# Reshaping a minibinder against a DNA repair methyltransferase

An arginine stands near the start of a helix in the target, the methylated-DNA--protein-cysteine methyltransferase from Alphaproteobacteria. Facing it is a helical minibinder of 89 residues. Every structure and binding outcome here comes from computation, not experiment.

Target sequence: MTLIFDAFDTPIGEMVAVFSDDALCLLDFSDCQDRNERLLQQRYPRYSKEMKVNPFNIRDRVLKYFKGDADAFRGLKLETGGTVFQQSVWRALQEIPHGKTLSYAELARNIDNPKAVRAVGSANGKNPIAIIIPCHRVIGSNGSLTGYAGGVDRKRQLLALEGAL

Starting binder: SEEDIRIMERFLKIMRKALRKSKAKLRKARQKLRELQQSGEATEEEIEDAKAEVQRLKYNYEDNLEYTLAASLDLEEEKRVLKKYKASQ

Structure prediction before any mutation:
Amino acid sequence: MTLIFDAFDTPIGEMVAVFSDDALCLLDFSDCQDRNERLLQQRYPRYSKEMKVNPFNIRDRVLKYFKGDADAFRGLKLETGGTVFQQSVWRALQEIPHGKTLSYAELARNIDNPKAVRAVGSANGKNPIAIIIPCHRVIGSNGSLTGYAGGVDRKRQLLALEGAL
Amino acid sequence: SEEDIRIMERFLKIMRKALRKSKAKLRKARQKLRELQQSGEATEEEIEDAKAEVQRLKYNYEDNLEYTLAASLDLEEEKRVLKKYKASQ
């Protein structure tokens, strides 16, 4: 299977985007290399890598997002893989509007598994598509940013960009 | 609440079933890899494909284990909270 890779700079660090056909299957920071490889190998055990520049306008879309365009990813196909539980969490994340946040407890309620705070946190940590599946929009009930795979500083920058702080 | 606990127990049962299935798939894939390595007839490509499949299933098993453990801890915490509430009435 051939996966299409593009790596490009953003205001908060280099990101890598990976496509399977026309579906985005990974978007994350390049300095999370071991994590990114693990996420890809879970779905694509043996893949060949093809480098392309701006496949499906991914660079343009990401840069539009950083300029404040809340609709930058409209029409982009996503392929996440994952367990039924992970997919339910990631779908619920996508319901959080640009500029808004939820607590982990609110997210757990939104998937009809109340009080499953640790479980939704675990699924957030396995999110393969940063920004577009907005796990950065989930924060502690006291407002603490707690964890983010790309680092708490990046989480803060994304939330500030969105006007959610 | 007791209803929250019942819902959490239902989800945990589903997660434990998925965990058992992922463990069985991993065990089966490891068996297949051992058989290919011992046969003397497997190509390097066949062995590499089997190794990659073992790694894929290992990652999937580890993920199932992680979120099942997390859900189990959430359930135990809610049971403690309910027990404490009942004792205070």
């Amino acid at each position: 299977m051939t996966l299409i890779f593009d790596a490009f700079d953003t205001p908060i660090g280099e990101m890598v985007a990976v496509f399977s056909d026309d579906a985005l299957c990974l978007l994350d920071f390049s300095d999370c290399q071991d994590r990114n490889e693990r996420l890809l190998q879970q779905r694509y055990p043996r893949y060949s890598k093809e480098m392309k520049v701006n496949p499906f306008n991914i660079r343009d879309r990401v840069l539009k997002y950083f300029k404040g365009d809340a609709d930058a990813f409209r029409g982009l196909k996503l392929e996440t893989g994952g367990t039924v539980f992970q997919q339910s969490v990631w779908r619920a994340l996508q319901e959080i509007p640009h500029g808004k946040t939820l607590s982990y407890a609110e997210l757990a309620r939104n998937i009809d598994n109340p009080k499953a705070v640790r479980a939704v946190g675990s699924a957030n940590g396995k999110n393969p598509i940063a920004i577009i599946i907005p796990c950065h929009r989930v924060i502690g009930s006291n407002g603490s940013l707690t964890g983010y795979a790309g680092g708490v500083d990046r989480k803060r920058q994304l939330l500030a960009l969105e006007g959610a702080l | 609440s007791e209803e929250d606990i019942r819902i959490m127990e239902r989800f945990l049962k589903i997660m434990r079933k998925a965990l058992r299935k992922s463990k069985a798939k991993l065990r089966k894939a490891r068996q297949k890899l051992r058989e290919l390595q011992q046969s003397g007839e497997a190509t390097e490509e066949e062995i590499e494909d089997a190794k990659a499949e073992v790694q894929r299933l290992k990652y999937n098993y580890e993920d199932n284990l992680e979120y099942t453990l997390a859900a189990s801890l959430d359930l135990e915490e809610e049971k403690r909270v309910l027990k404490k509430y009942k004792a205070s009435q």

Each trial makes swaps in the current lead, the best design so far, which is initially the starting binder.

## Trial 1: Ala71Gly and Leu73Trp

How do Ala71Gly and Leu73Trp alter the interaction with the target?

Result: The predicted interaction is diminished. On the binder's second helix, tryptophan rests against target Arg118 as leucine did, and position 71 still only grazes target Ala119. The contacts do not explain the loss. Glycine may loosen the helix, but neither swap is tested alone. Both are dropped.

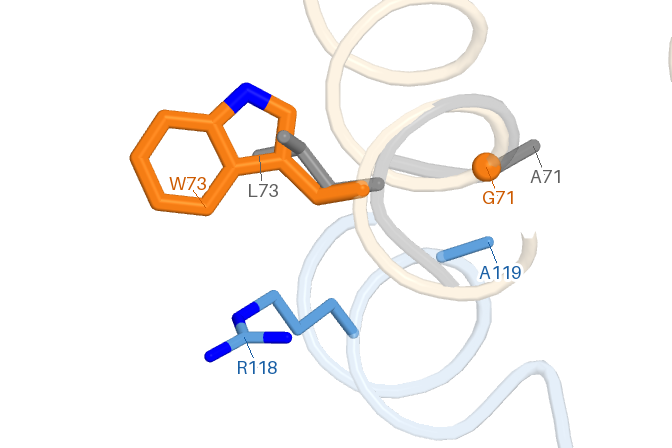
Leu73Trp and Ala71Gly near target Arg118 and Ala119, with old side chains gray, new ones orange and target residues blue. Only one of the repeated predictions is pictured each time, with dashes for its possible hydrogen bonds; the description keeps to bonds found in a majority of the models.

## Trial 2: Asp74Leu

What is the likely effect of Asp74Leu?

Result: A large predicted loss in binding, so the swap is rejected. Asp74, on the second helix, forms a salt bridge with target Arg118 and hydrogen-bonds to the backbone of Val117, Arg118 and Ala119. Such exposed amides at a helix's start suit a carboxylate. Leucine cannot accept hydrogen bonds, which probably explains why the variant cannot be placed reliably on the target.

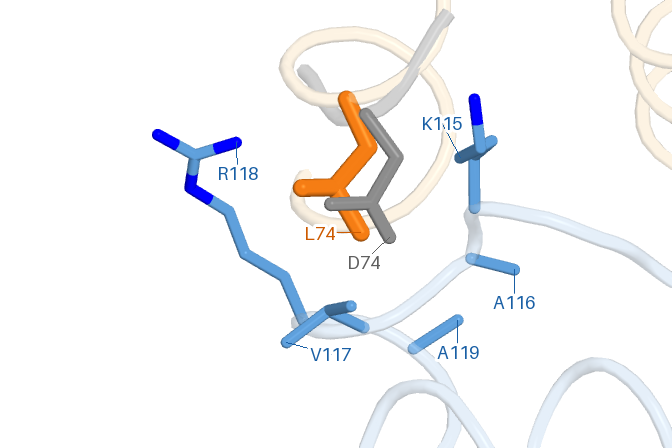
Asp74Leu, laid onto the earlier design's pose, beside target residues Lys115 to Ala119.

## Trial 3: Asp49Glu

How does the Asp49Glu variant bind compared with the current lead?

Result: It is predicted to bind about as well. Glutamate at this second-helix position still lies against target Arg46 but loses aspartate's salt bridge, suggesting that the pairing contributes little. Asp49 stays.

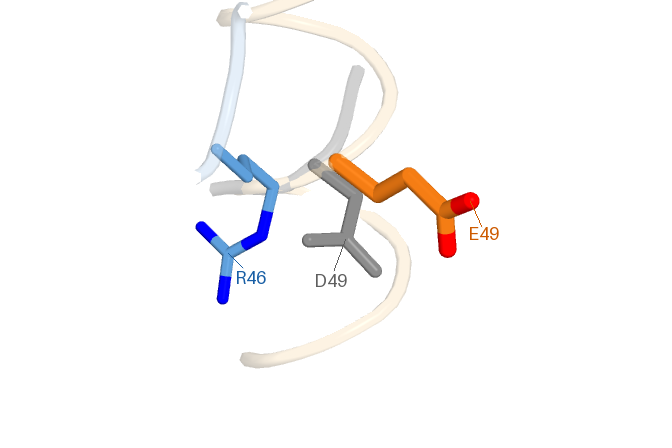
Asp49Glu beside target Arg46.

## Trial 4: Ala52Ile and Asp63Ser

Can the variant with Ala52Ile and Asp63Ser out-bind the current lead?

Result: No, its predicted binding falls far short. On the second helix, Ala52 nestles against target Pro45 and Arg46, while Asp63 forms salt bridges with target Arg38 and Lys126 and a hydrogen bond with Gln42. The variant has no dependable binding geometry. Serine removes the charge and isoleucine may crowd its neighbours, so either could be responsible. Neither is kept.

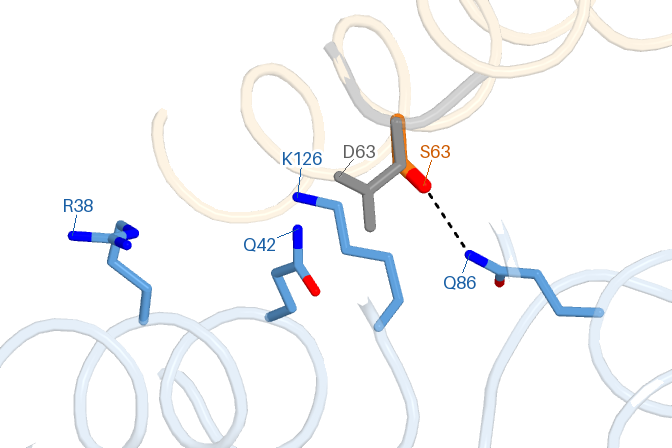
Asp63Ser with target Arg38, Gln42, Gln86 and Lys126.

## Trial 5: Met8Leu and Phe11Leu

Are Met8Leu and Phe11Leu harmful or helpful to the complex?

Result: Helpful, in the prediction. Both sit on the binder's first helix. Leu8 keeps methionine's contact with target Lys115 and adds Ala116. Position 11 moves from target Asp112 and Asn113 to Phe85, a natural partner for leucine.

Binder Asp4 and Glu78 lose their salt bridges to target Lys115, so improved nonpolar packing may outweigh those pairings. The credit cannot be divided between the swaps, and both enter the current lead.

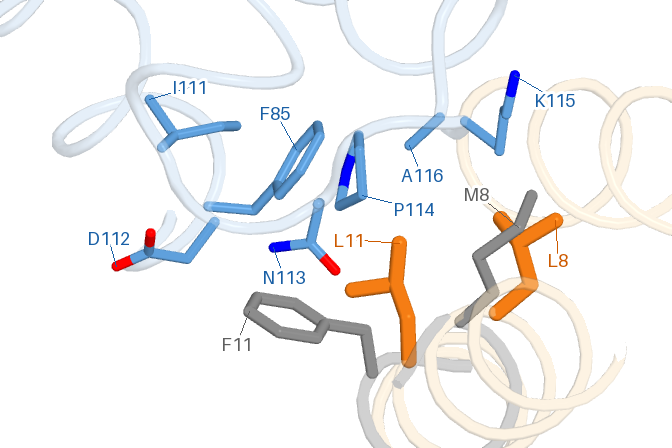
Met8Leu and Phe11Leu near target Phe85 and the stretch from Ile111 to Ala116.

## Trial 6: Arg34Lys

How does Arg34Lys alter the interaction?

Result: The modelled interaction is essentially unaltered. This first-helix position keeps its positive charge and makes no lasting contact with the target in either form. Arg34 stays.

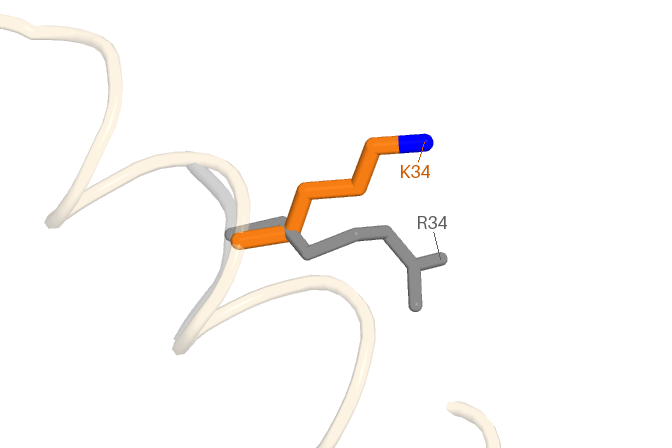
Arg34Lys, with no target residue close enough to be drawn.

## Trial 7: Tyr59Glu and Ala71Gly

What is the likely effect of Tyr59Glu with Ala71Gly?

Result: A large predicted loss in binding. Tyr59, on the second helix, lies across target Arg38, Gln41 and Gln42 and has a backbone hydrogen bond with Arg38. Glutamate retains only the packing against Arg38, while position 71 still skims target Ala119. Binder Ile7, Met15 and Ala52 also lose contacts. Removing the broad ring is a plausible cause, though glycine may contribute. Both swaps are discarded.

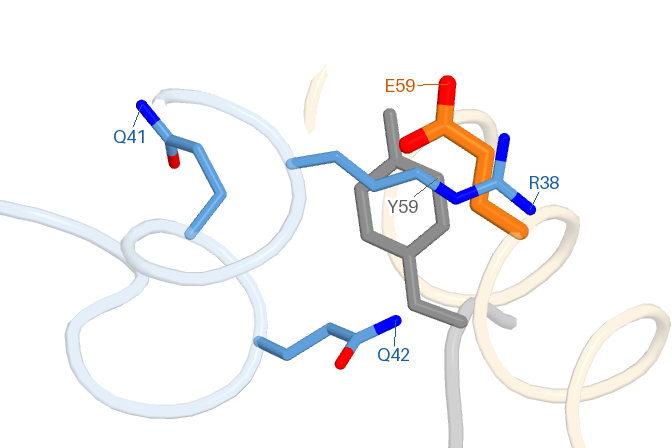
Tyr59Glu beside target Arg38, Gln41 and Gln42.

## Trial 8: Tyr67Ile

How does the Tyr67Ile variant bind compared with the current lead?

Result: It is predicted to bind more tightly. In the current lead, this second-helix tyrosine hydrogen-bonds to target Gln86 and leans on Ser122 and Lys126. Isoleucine settles against target Thr83 and Phe85 instead. Binder Asp63 picks up a hydrogen bond to Gln86, and binder Leu11 reaches target Asn113. A compact hydrophobic side chain seems to fit better here, and Ile67 joins the current lead.

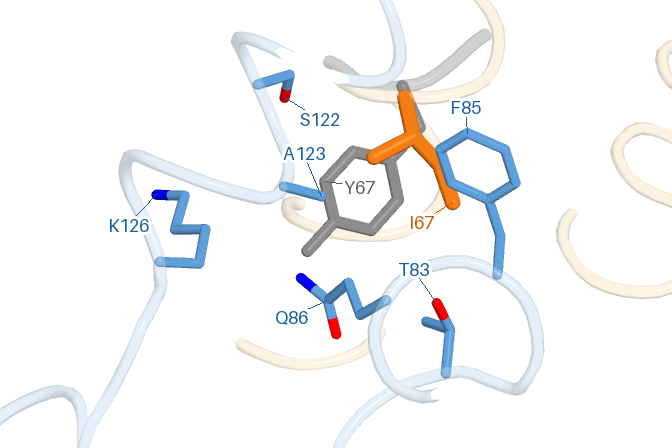
Tyr67Ile among target Thr83, Phe85, Gln86, Ser122 and Lys126.

## Trial 9: Asp49Ala

Can the Asp49Ala variant out-bind the current lead?

Result: No, the prediction is roughly a tie. Alanine touches target Arg46 without a salt bridge. As with glutamate, losing that pairing appears to cost little. Asp49 remains.

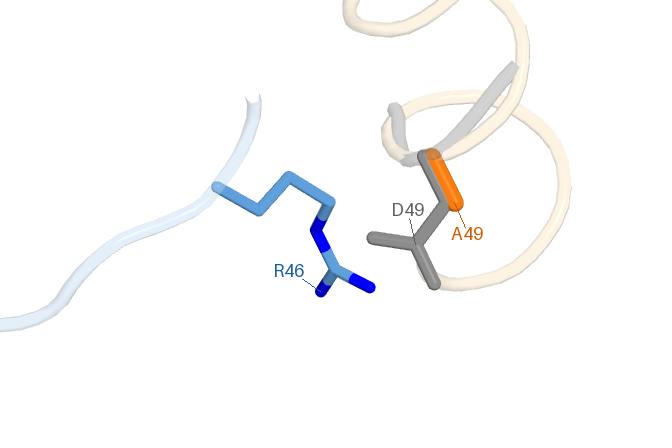
Asp49Ala beside target Arg46.

## Trial 10: Glu77Arg

Is Glu77Arg harmful or helpful?

Result: Neither; it is computed to be roughly neutral. Glu77, on the second helix, only brushes target Arg118, and arginine makes no persistent contact. Binder Tyr59 loses its backbone hydrogen bond, and Asp74 its salt bridge to Arg118. This hints that Asp74's hydrogen bonds to the target backbone matter more than its charge pairing. Glu77 stays.

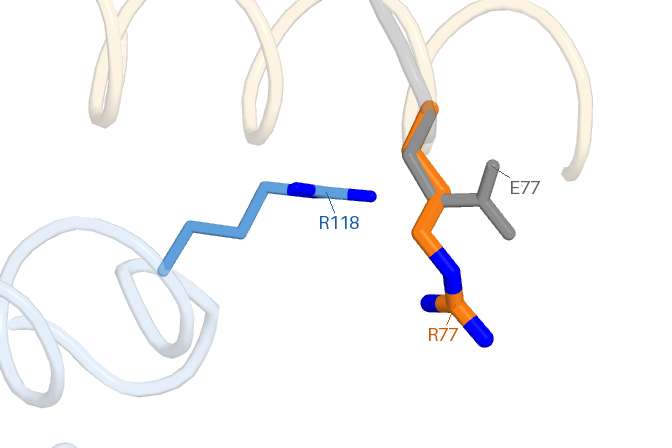
Glu77Arg near target Arg118.

## Trial 11: Leu8Gln and Glu53Val

How do Leu8Gln and Glu53Val alter the interaction?

Result: The predicted interaction is weakened. Gln8 stays against target Lys115 and hydrogen-bonds to its backbone, but gives up leucine's contact with Ala116. On the second helix, valine loses Glu53's faint touch on target Pro45. Reduced nonpolar packing at position 8 may be the cause, though the swaps are not separated. Neither is retained.

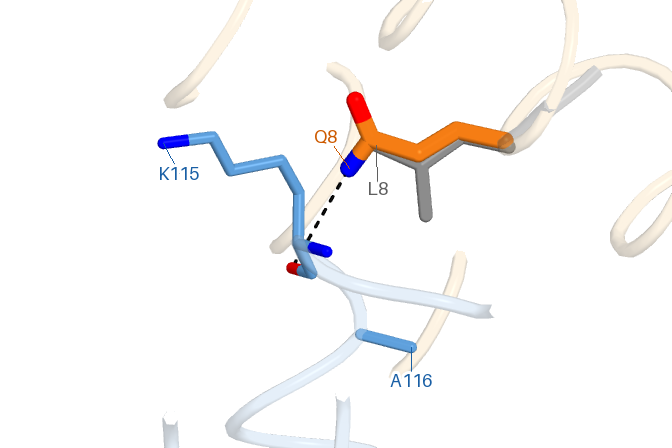
Leu8Gln beside target Lys115 and Ala116.

## Trial 12: Leu11Arg and Glu77Trp

What is the likely effect of Leu11Arg with Glu77Trp?

Result: A predicted loss in binding. Arg11 keeps leucine's contact with target Asn113 but leaves Phe85, while Trp77, like glutamate, hardly reaches target Arg118. Replacing a hydrophobic contact with a charged side chain is the likelier cause, although tryptophan is not ruled out. Both swaps are set aside.

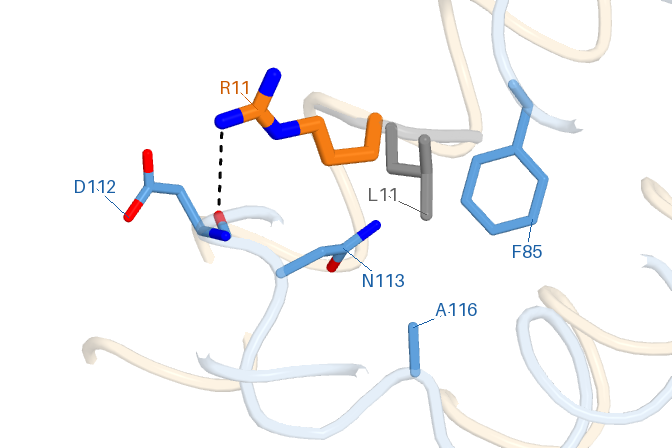
Leu11Arg near target Phe85, Asp112, Asn113 and Ala116.

## Trial 13: Asn64Ser

How does the Asn64Ser variant bind compared with the current lead?

Result: Predicted binding is much the same. Asn64, on the second helix, just reaches target Thr83, and the shorter serine has no regular partner. Other contacts shift, including loss of binder Asp63's hydrogen bond to target Gln86, with little apparent cost. Asn64 stays.

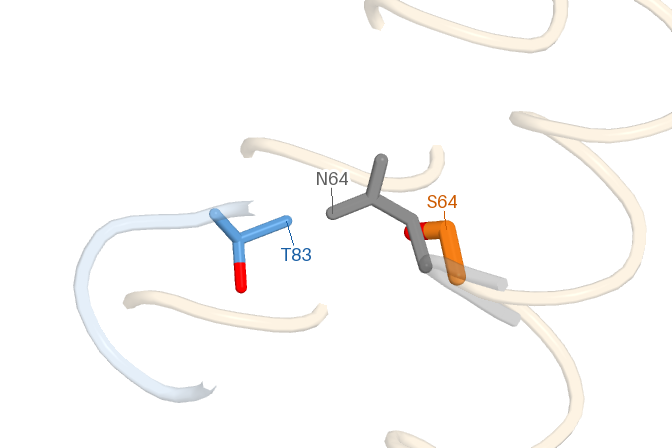
Asn64Ser near target Thr83.

## Trial 14: Leu73Ala

Can the Leu73Ala variant out-bind the current lead?

Result: No, the two are predicted to be about level. Leucine rests on target Arg118, which alanine scarcely touches, so bulk here seems dispensable. Leu73 remains.

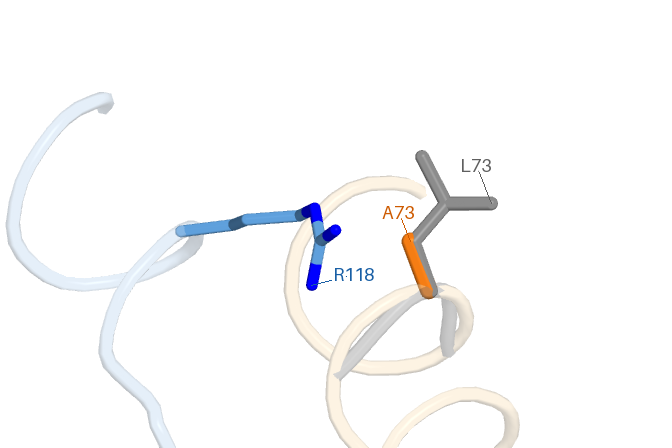
Leu73Ala beside target Arg118.

## Trial 15: Glu66Asn

Is Glu66Asn harmful or helpful?

Result: Neither, according to the prediction. Glu66, on the second helix, hydrogen-bonds to target Ser122 and forms a salt bridge with Lys126. Asparagine merely grazes Ser122, and binder Tyr59 loses its backbone hydrogen bond. Binder Asp63 also pairs with Lys126, which may cushion the change. Glu66 stays.

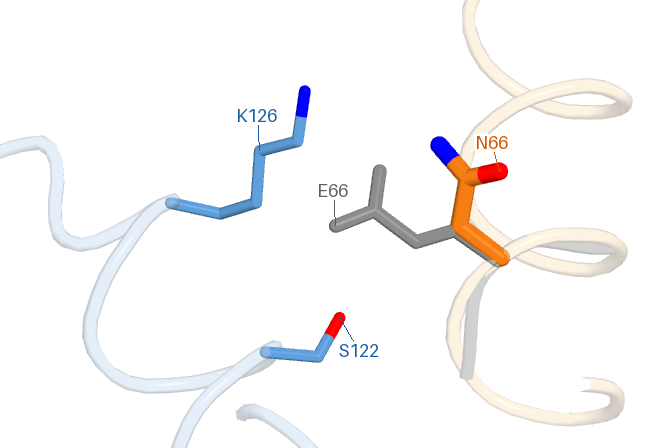
Glu66Asn near target Ser122 and Lys126.

## The final design

The best design comes from trial 8 and carries Met8Leu, Phe11Leu and Tyr67Ile. Its interface is modelled with confidence, and it is predicted to bind far better than the starting binder.

Final binder: SEEDIRILERLLKIMRKALRKSKAKLRKARQKLRELQQSGEATEEEIEDAKAEVQRLKYNYEDNLEITLAASLDLEEEKRVLKKYKASQ

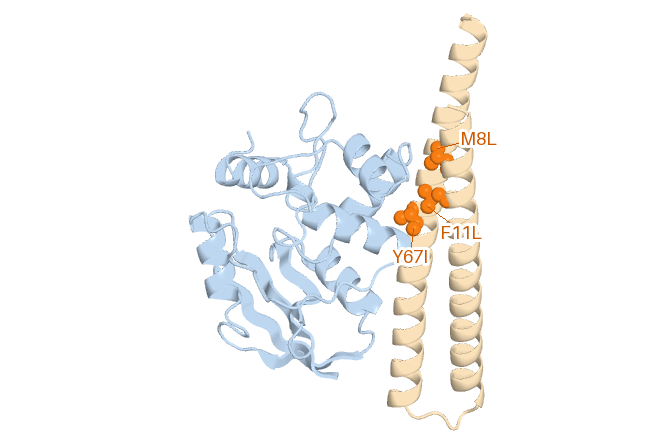
The final complex, with the target pale blue, the binder pale orange and side chains that differ from the start as orange spheres.

## What this target wants

The predictions favor aspartate at binder position 74, facing the backbone of target Val117 to Ala119. They also favor compact hydrophobic side chains: isoleucine at 67 against target Thr83 and Phe85, and, as a pair, leucines at 8 and 11 against target Ala116 and Phe85.

Evidence from paired swaps, which is less certain, supports keeping binder Tyr59 across target Arg38, Gln41 and Gln42, Asp63 between target Arg38 and Lys126, and a small residue at 52. Binder positions 34, 49, 64, 66, 73 and 77 tolerate the single swaps tried, without predicted gain.

Above all, the predictions argue against replacing Asp74 with a nonpolar residue. More tentatively, they disfavor polar or charged side chains at 8 and 11, and glycine at 71.